Side-chain substitutions in a nanobody against a Cyclobacterium HMA domain-containing protein

The site on this Cyclobacterium HMA domain-containing protein poses a problem of mixed chemistry. Two helical stretches and a loop place nonpolar side chains beside charges of both signs and exposed backbone. A binder has to cover the nonpolar surface without stranding the polar groups around it. All structures here are predicted, and every effect on binding is computed from them, not measured.

Target sequence: MTHLITANQKHQMVEVFKTNVSHPKNAKSLVEIIHRQFPAYRANFDLEDCDNILRVECAGKLPHAPYIIETLQRTGFHAEVLADEKENQEDTRG

Starting nanobody (VHH): EVQLVESGGGLVQAGGSLRLSCVASGIDVSDSVMAWYRQPPGNERDWVATIFEELINYADSVKGRFTVSRDNAKNTLYLQMNSLEPEDTATYYCWDFDTDIWGQGTLVTVSS

Predicted starting complex, target first:
Amino acid sequence: MTHLITANQKHQMVEVFKTNVSHPKNAKSLVEIIHRQFPAYRANFDLEDCDNILRVECAGKLPHAPYIIETLQRTGFHAEVLADEKENQEDTRG
Amino acid sequence: EVQLVESGGGLVQAGGSLRLSCVASGIDVSDSVMAWYRQPPGNERDWVATIFEELINYADSVKGRFTVSRDNAKNTLYLQMNSLEPEDTATYYCWDFDTDIWGQGTLVTVSS
């Protein structure tokens, strides 16, 4: 059985951040702020993760991480791109 | 047309208080992501506080001394500044997220 992808299918590319955002209502407000500032992005938080993970996705290209970091900074929070530490041995660390 | 007009700046002695106002037109303050920034002489603009719905957040350097609030009936954003220090000397700006519009600024000078 062959799964054909149509010409209009979007490939979501995801950037992942650790943050200091811990309260659910702050996370909800920040998602709304991110969506207002970057209409092509979709964001969500995983607050059960000890790193208070923020995921930002965009169709067809990687979200521009410095814009997200700046957005959190402007609202009094911190975000940094999650380091690529647990890849297999063939992966090169930057 | 969106306009933000700050007022309430002036000269104050250290330990004193000021209340800044930002009157908005063309946007609804009750439904806006808004912030206060300040620009010390010869320096870059620094974030001070943000308000959006129930989210209110402050820079560490002003936490406990400054309070942001709004009066929706007057479409006005406020910054109450208490226990002022000389390091608080700056031009203070209000900013609207959705329009990326800044006010003209209001100067606060804190003398030692």
């Amino acid at each position: 059985m062959t799964h054909l992808i149509t010409a209009n299918q979007k490939h979501q590319m995801v950037e992942v951040f650790k943050t200091n955002v811990s309260h659910p209502k702050n996370a909800k407000s920040l998602v709304e702020i991110i969506h207002r500032q970057f209409p092509a992005y979709r964001a969500n938080f995983d607050l059960e993760d000890c790193d208070n993970i923020l995921r930002v996705e965009c169709a067809g290209k990687l979200p521009h991480a410095p814009y997200i970091i700046e957005t959190l900074q402007r609202t009094g929070f911190h975000a940094e791109v999650l380091a690529d530490e647990k890849e297999n041995q063939e992966d090169t660390r930057g | 047309e969106v306009q933000l007009v700050e007022s309430g700046g002036g000269l104050v002695q250290a330990g004193g208080s000021l209340r800044l106002s930002c009157v908005a037109s063309g946007i609804d303050v009750s439904d806006s992501v808004m912030a206060w920034y300040r620009q010390p002489p010869g320096n870059e603009r620094d974030w001070v506080a943000t308000i959006f719905e129930e989210l209110i957040n402050y820079a560490d350097s002003v936490k406990g001394r400054f309070t942001v609030s709004r009066d929706n009936a007057k479409n006005t954003l406020y910054l109450q500044m208490n226990s002022l220090e000389p390091e608080d000397t700056a031009t203070y700006y209000c900013w609207d997220f959705d329009t990326d519009i800044w006010g003209q600024g209001t100067l606060v000078t804190v003398s030692s």

Numbering runs sequentially along each chain, without an antibody scheme. Each step is compared with the parent sequence, the best design so far, and its substitutions are carried forward only if they improve on it.

Step 1. Binder valine 33, in CDR1, rests against target Ile33 and is changed to isoleucine. The mutant should bind about as avidly as the parent sequence. Isoleucine keeps the same partner, so its extra carbon appears to be tolerated without adding much.

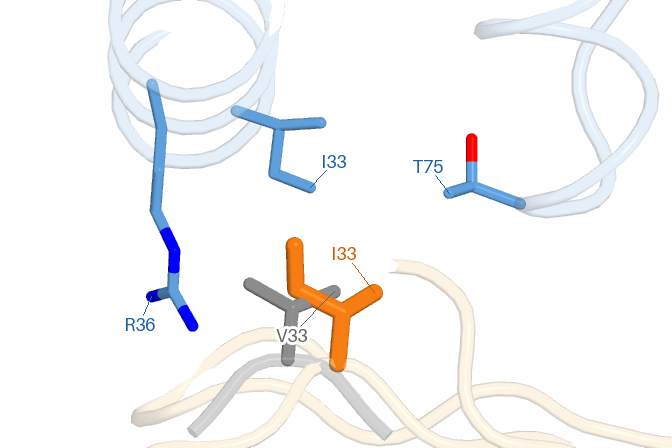
Binder valine 33 to isoleucine near target Ile33, Arg36 and Thr75, with the old side chain gray, the new one orange and target residues blue. The close-ups each come from a single predicted structure, whose polar contacts are dashed; some don't hold up in repeat predictions, and the text doesn't count them.

Step 2. The binder changes are leucine 55 to isoleucine (CDR2) and phenylalanine 97 to isoleucine (CDR3). Leu55 lies against target Asn26, Ser29 and Phe77, and Phe97 against target Ile33 and Gln37. For this variant, the predicted strength of binding shrinks. No reliable pose emerges. Isoleucine branches close to the backbone and may fit either position poorly.

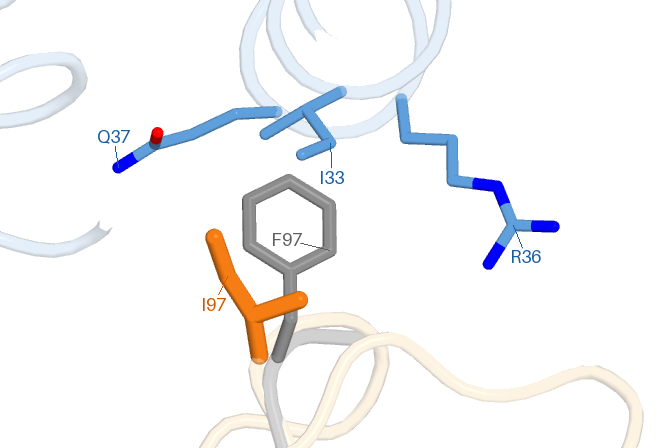
Binder phenylalanine 97 to isoleucine, overlaid on the parent pose, with target Ile33, Arg36 and Gln37.

Step 3. Binder valine 33 to isoleucine, beside target Ile33, is paired with glutamate 53 to aspartate in CDR2. Glu53 sits near the similarly charged target Glu32. The pair is predicted to be roughly neutral for binding. Binder Ile33 now also reaches target Arg36, while binder Phe52 loses target Glu32. Aspartate keeps the negative charge, so any repulsion probably remains.

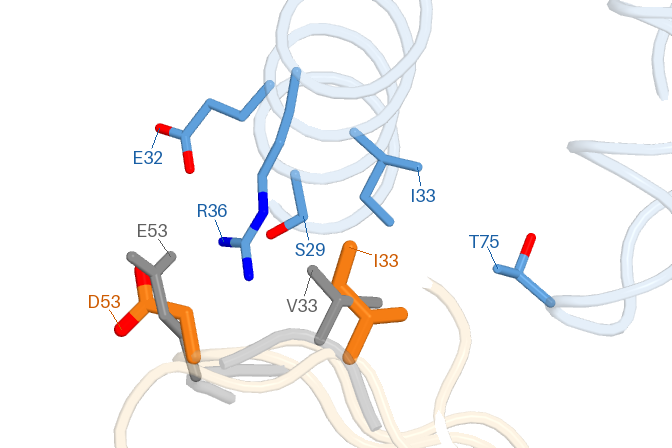
Binder valine 33 to isoleucine and glutamate 53 to aspartate, with target Glu32, Ile33 and Arg36.

Step 4. In the binder's CDR1, aspartate 31 goes to threonine and valine 33 to tyrosine. Asp31 makes a backbone hydrogen bond with target Arg36, and Val33 touches target Ile33. Put simply, this binder is expected to stick less tightly. Its placement is uncertain. Tyrosine may crowd a valine-sized space, and threonine removes a negative charge near the arginine.

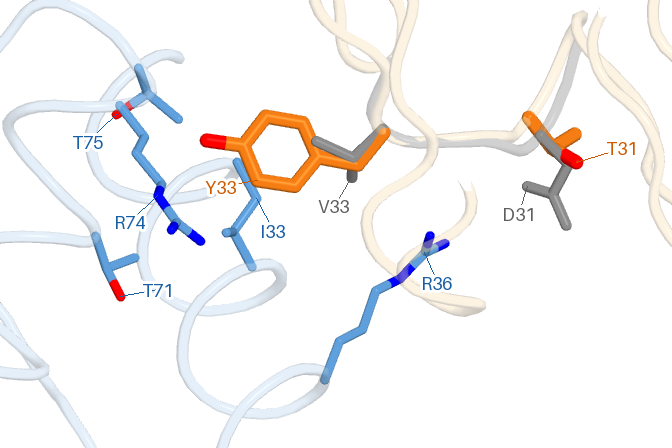
Binder valine 33 to tyrosine and aspartate 31 to threonine, overlaid on the parent pose, with target Ile33, Arg36 and Thr75.

Step 5. Binder valine 33 to tryptophan accompanies glutamate 53 to tyrosine, replacing the neighbors of target Ile33 and Glu32, respectively. The binder bearing both is predicted to stick worse than the parent sequence. The model finds no convincing arrangement. The acidic pairing is gone, but the bulky rings may not fit against the helix.

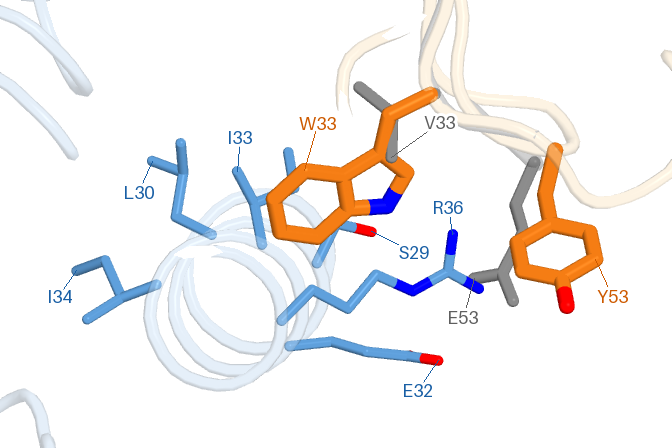
Binder valine 33 to tryptophan and glutamate 53 to tyrosine, overlaid on the parent pose, with target Glu32, Ile33 and Arg36.

Step 6. The binder's CDR2 takes phenylalanine 52 to tryptophan and glutamate 53 to serine. Phe52 spans target Ser29, Glu32, Ile33 and Arg36, and Glu53 neighbors target Glu32. The mutant should bind less avidly than its parent. It has no dependable pose, perhaps because tryptophan is too large for the surface that phenylalanine covers.

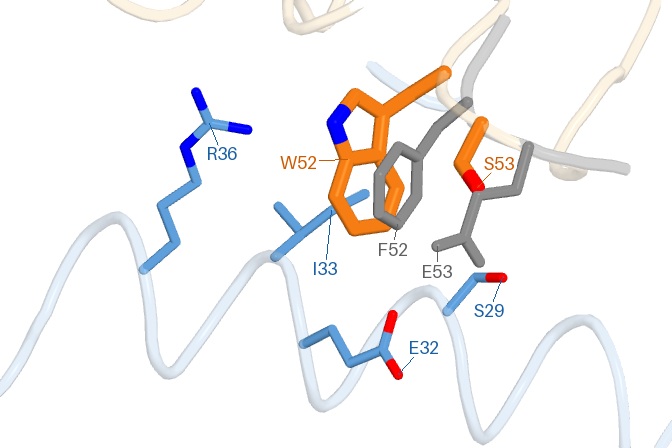
Binder phenylalanine 52 to tryptophan and glutamate 53 to serine, with target Ser29, Glu32, Ile33 and Arg36.

Step 7. Binder phenylalanine 52 to asparagine joins phenylalanine 97 to isoleucine. Both original rings contact target Ile33. Computed binding strength falls, and the complex is not confidently placed. Removing both rings plausibly strips too much nonpolar cover from the helix.

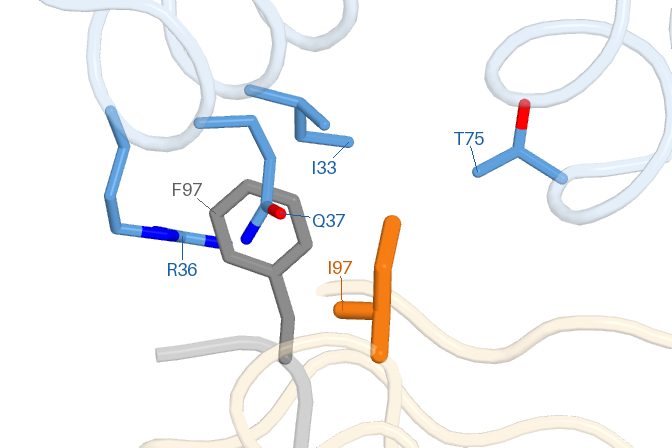
Binder phenylalanine 97 to isoleucine, with target Ile33, Arg36 and Gln37.

Step 8. Binder phenylalanine 52 to leucine and glutamate 53 to histidine alter the residues facing the helix around target Glu32. The combination is predicted to be unfavorable for binding. No trustworthy contacts can be assigned. Leucine is nonpolar but may lack the ring's flat breadth, and histidine's share is unknown.

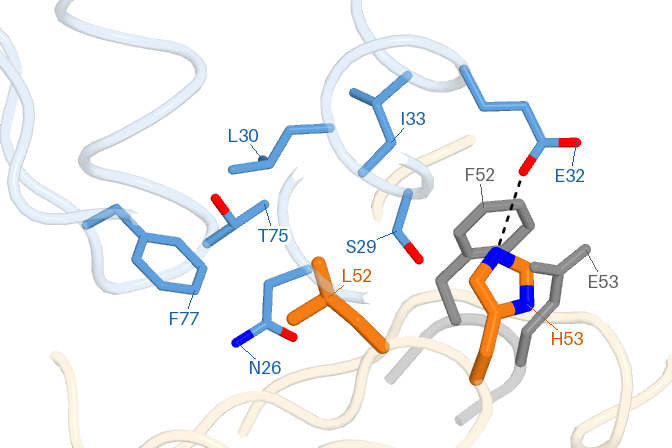
Binder phenylalanine 52 to leucine and glutamate 53 to histidine, with target Ser29, Glu32 and Ile33.

Step 9. Binder valine 33 to leucine and phenylalanine 52 to leucine reshape two contacts with target Ile33. The change loosens the predicted grip and leaves the pose unresolved. Both positions stay hydrophobic, which suggests that shape matters as well.

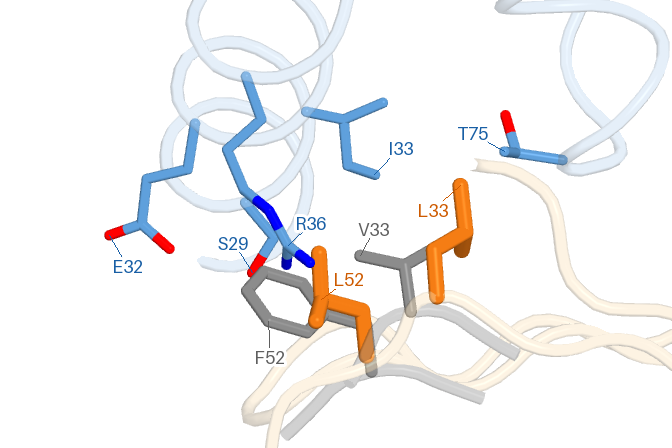
Binder phenylalanine 52 to leucine and valine 33 to leucine, with target Glu32, Ile33 and Arg36.

Step 10. Binder aspartate 31 to glutamate comes with phenylalanine 52 to tryptophan. Both old residues contact target Arg36. This binder is expected to stick worse than the parent sequence. Again no firm pose forms. Every variant that replaces Phe52 shares this result, which implicates that ring, although each carries a second substitution.

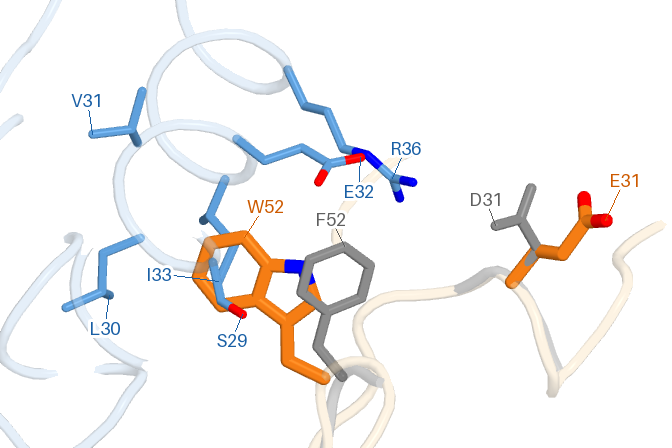
Binder phenylalanine 52 to tryptophan and aspartate 31 to glutamate, overlaid on the parent pose, with target Glu32, Ile33 and Arg36.

Step 11. The binder receives asparagine 57 to alanine (CDR2) and aspartate 98 to glutamate (CDR3). Asn57 hydrogen-bonds to the backbone of target Thr75 and Gly76 and rests on Gly76 and Phe77. Asp98 forms a salt bridge with target Arg36. The mutant should bind less avidly. Its docking is doubtful: alanine has no side-chain group for hydrogen bonding, and the longer acid may misalign the bridge.

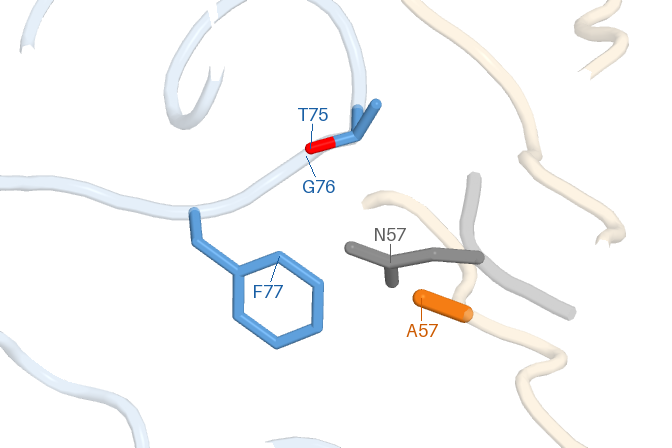
Binder asparagine 57 to alanine, with target Thr75, Gly76 and Phe77.

Step 12. Binder glutamate 53 to serine is combined with phenylalanine 97 to methionine. Glu53 lies near target Glu32, and Phe97 against target Ile33 and Gln37. The predicted strength of binding grows greatly, and this variant becomes the parent sequence.

Ser53 only grazes target Ser29, which binder Phe52 no longer contacts. Met97 keeps target Gln37 but leaves target Ile33. Relief of charge repulsion and a flexible, unbranched side chain at 97 are both plausible contributors, and neither is isolated. Ser53 also appears in step 6, adding to the suspicion that Trp52 is the liability there.

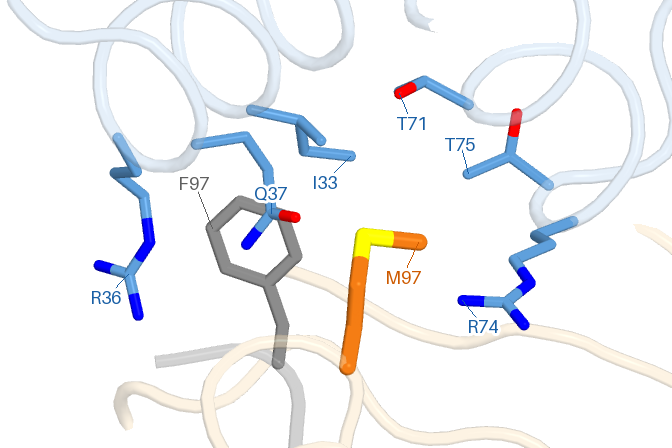
Binder phenylalanine 97 to methionine, with target Ile33, Gln37 and Arg74.

Step 13. Binder serine 32, a CDR1 residue that just brushes target Arg36, is changed to alanine. The substitution is computed to be about neutral for binding. Alanine keeps the marginal contact, and binder framework residue Trp47 gains one with target Arg74. The serine hydroxyl seems dispensable.

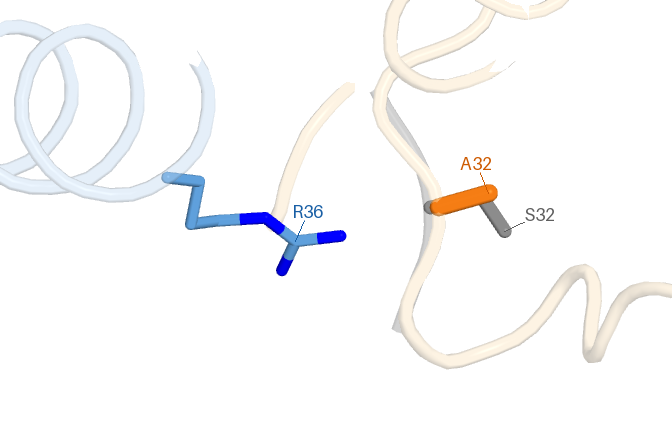
Binder serine 32 to alanine, with target Arg36.

Step 14. Binder aspartate 31 goes to serine and serine 32 to arginine. In the current parent, Asp31 has both a backbone hydrogen bond and a salt bridge with target Arg36, which Ser32 lightly touches. The pair makes the binder stick less tightly in the prediction. Ser31 keeps the backbone bond but loses the bridge, and Arg32 brings a positive charge close to target Arg36. Trading attraction for repulsion is the likely cost.

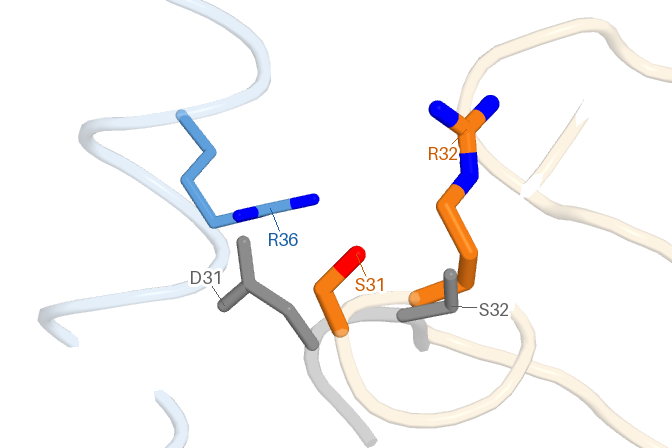
Binder aspartate 31 to serine and serine 32 to arginine, with target Arg36.

Step 15. Binder valine 33 to isoleucine returns, together with aspartate 100 to leucine in CDR3. Val33 rests on target Ile33, and Asp100 skims target Arg74. The binder bearing both is predicted to stick better than the parent sequence, and both are carried forward.

Binder Ile33 adds target Arg36, Leu100 remains at the fringe of target Arg74, and binder Trp47 settles against that arginine. Extra nonpolar packing may help, but the added contacts also arise in steps 3 and 13 without benefit. The isoleucine is neutral in step 1, which points toward Leu100, though the parent has changed since then.

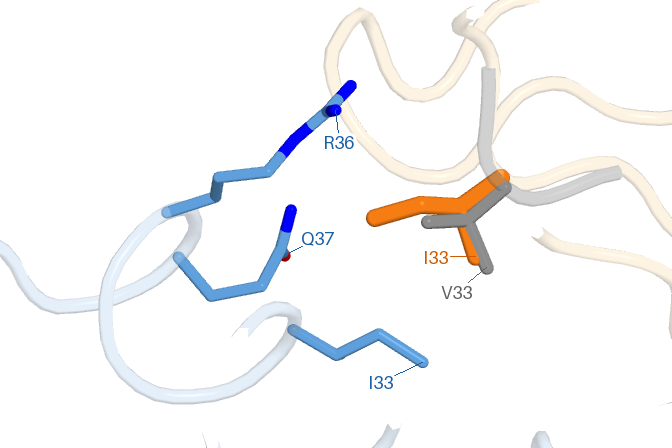
Binder valine 33 to isoleucine, with target Ile33, Arg36 and Gln37.

Step 16. Binder methionine 34, a CDR1 residue with no consistent target contact, is changed to leucine. The mutant should bind more avidly than the parent sequence, and it is retained. Leucine makes no consistent contact either, so the interface does not explain the gain. An effect on packing within the nanobody is possible.

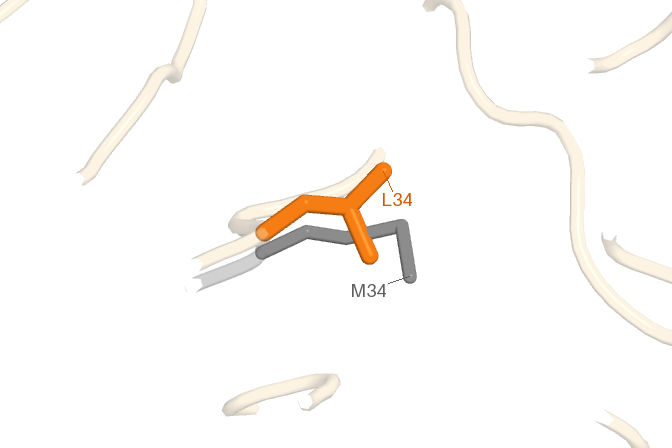
Binder methionine 34 to leucine, with no target residue near enough to draw.

The best design overall is that of step 16, carrying Ile33, Leu34, Ser53, Met97 and Leu100. It has a confidently modelled interface and is predicted to bind far better than the starting nanobody.

Final sequence: EVQLVESGGGLVQAGGSLRLSCVASGIDVSDSILAWYRQPPGNERDWVATIFSELINYADSVKGRFTVSRDNAKNTLYLQMNSLEPEDTATYYCWDMDTLIWGQGTLVTVSS

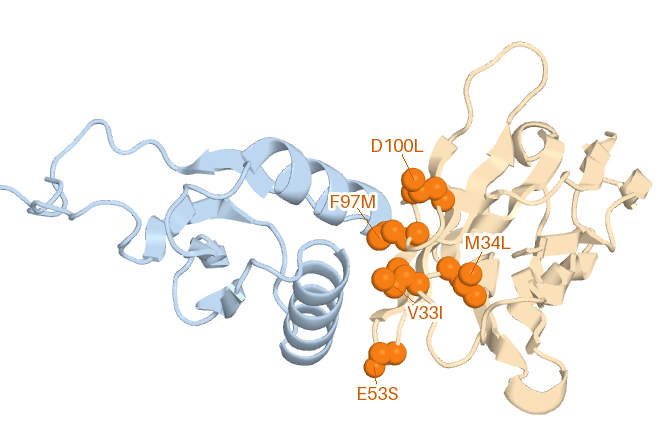
The final complex, with the target pale blue, the binder pale orange and side chains that differ from the start as orange spheres.

The predictions favor a nonpolar center over target Ile33, with binder Phe52 and a compact valine or isoleucine at binder position 33. They favor acids around target Arg36, where binder Asp31 and Asp98 form salt bridges. Binder Met97 lies against target Gln37 and Arg74, and a small, uncharged residue at binder 53 appears to suit the neighborhood of target Glu32. Binder Leu34 helps, and Leu100 may, for reasons the contacts leave open.

Target Arg74 to Phe77 call for hydrogen bonds to the backbone, supplied by binder Trp47, Thr50 and Asn57, with Trp47 and Trp95 packing along target Arg74. Binder Leu55 covers target Ser29 and Leu30.

The predictions disfavor replacing binder Phe52 or Asn57, large rings at binder 33, isoleucine at binder 97, and a shift toward positive charge beside target Arg36. These cautions all come from paired substitutions, so the cost of each individual change remains an inference.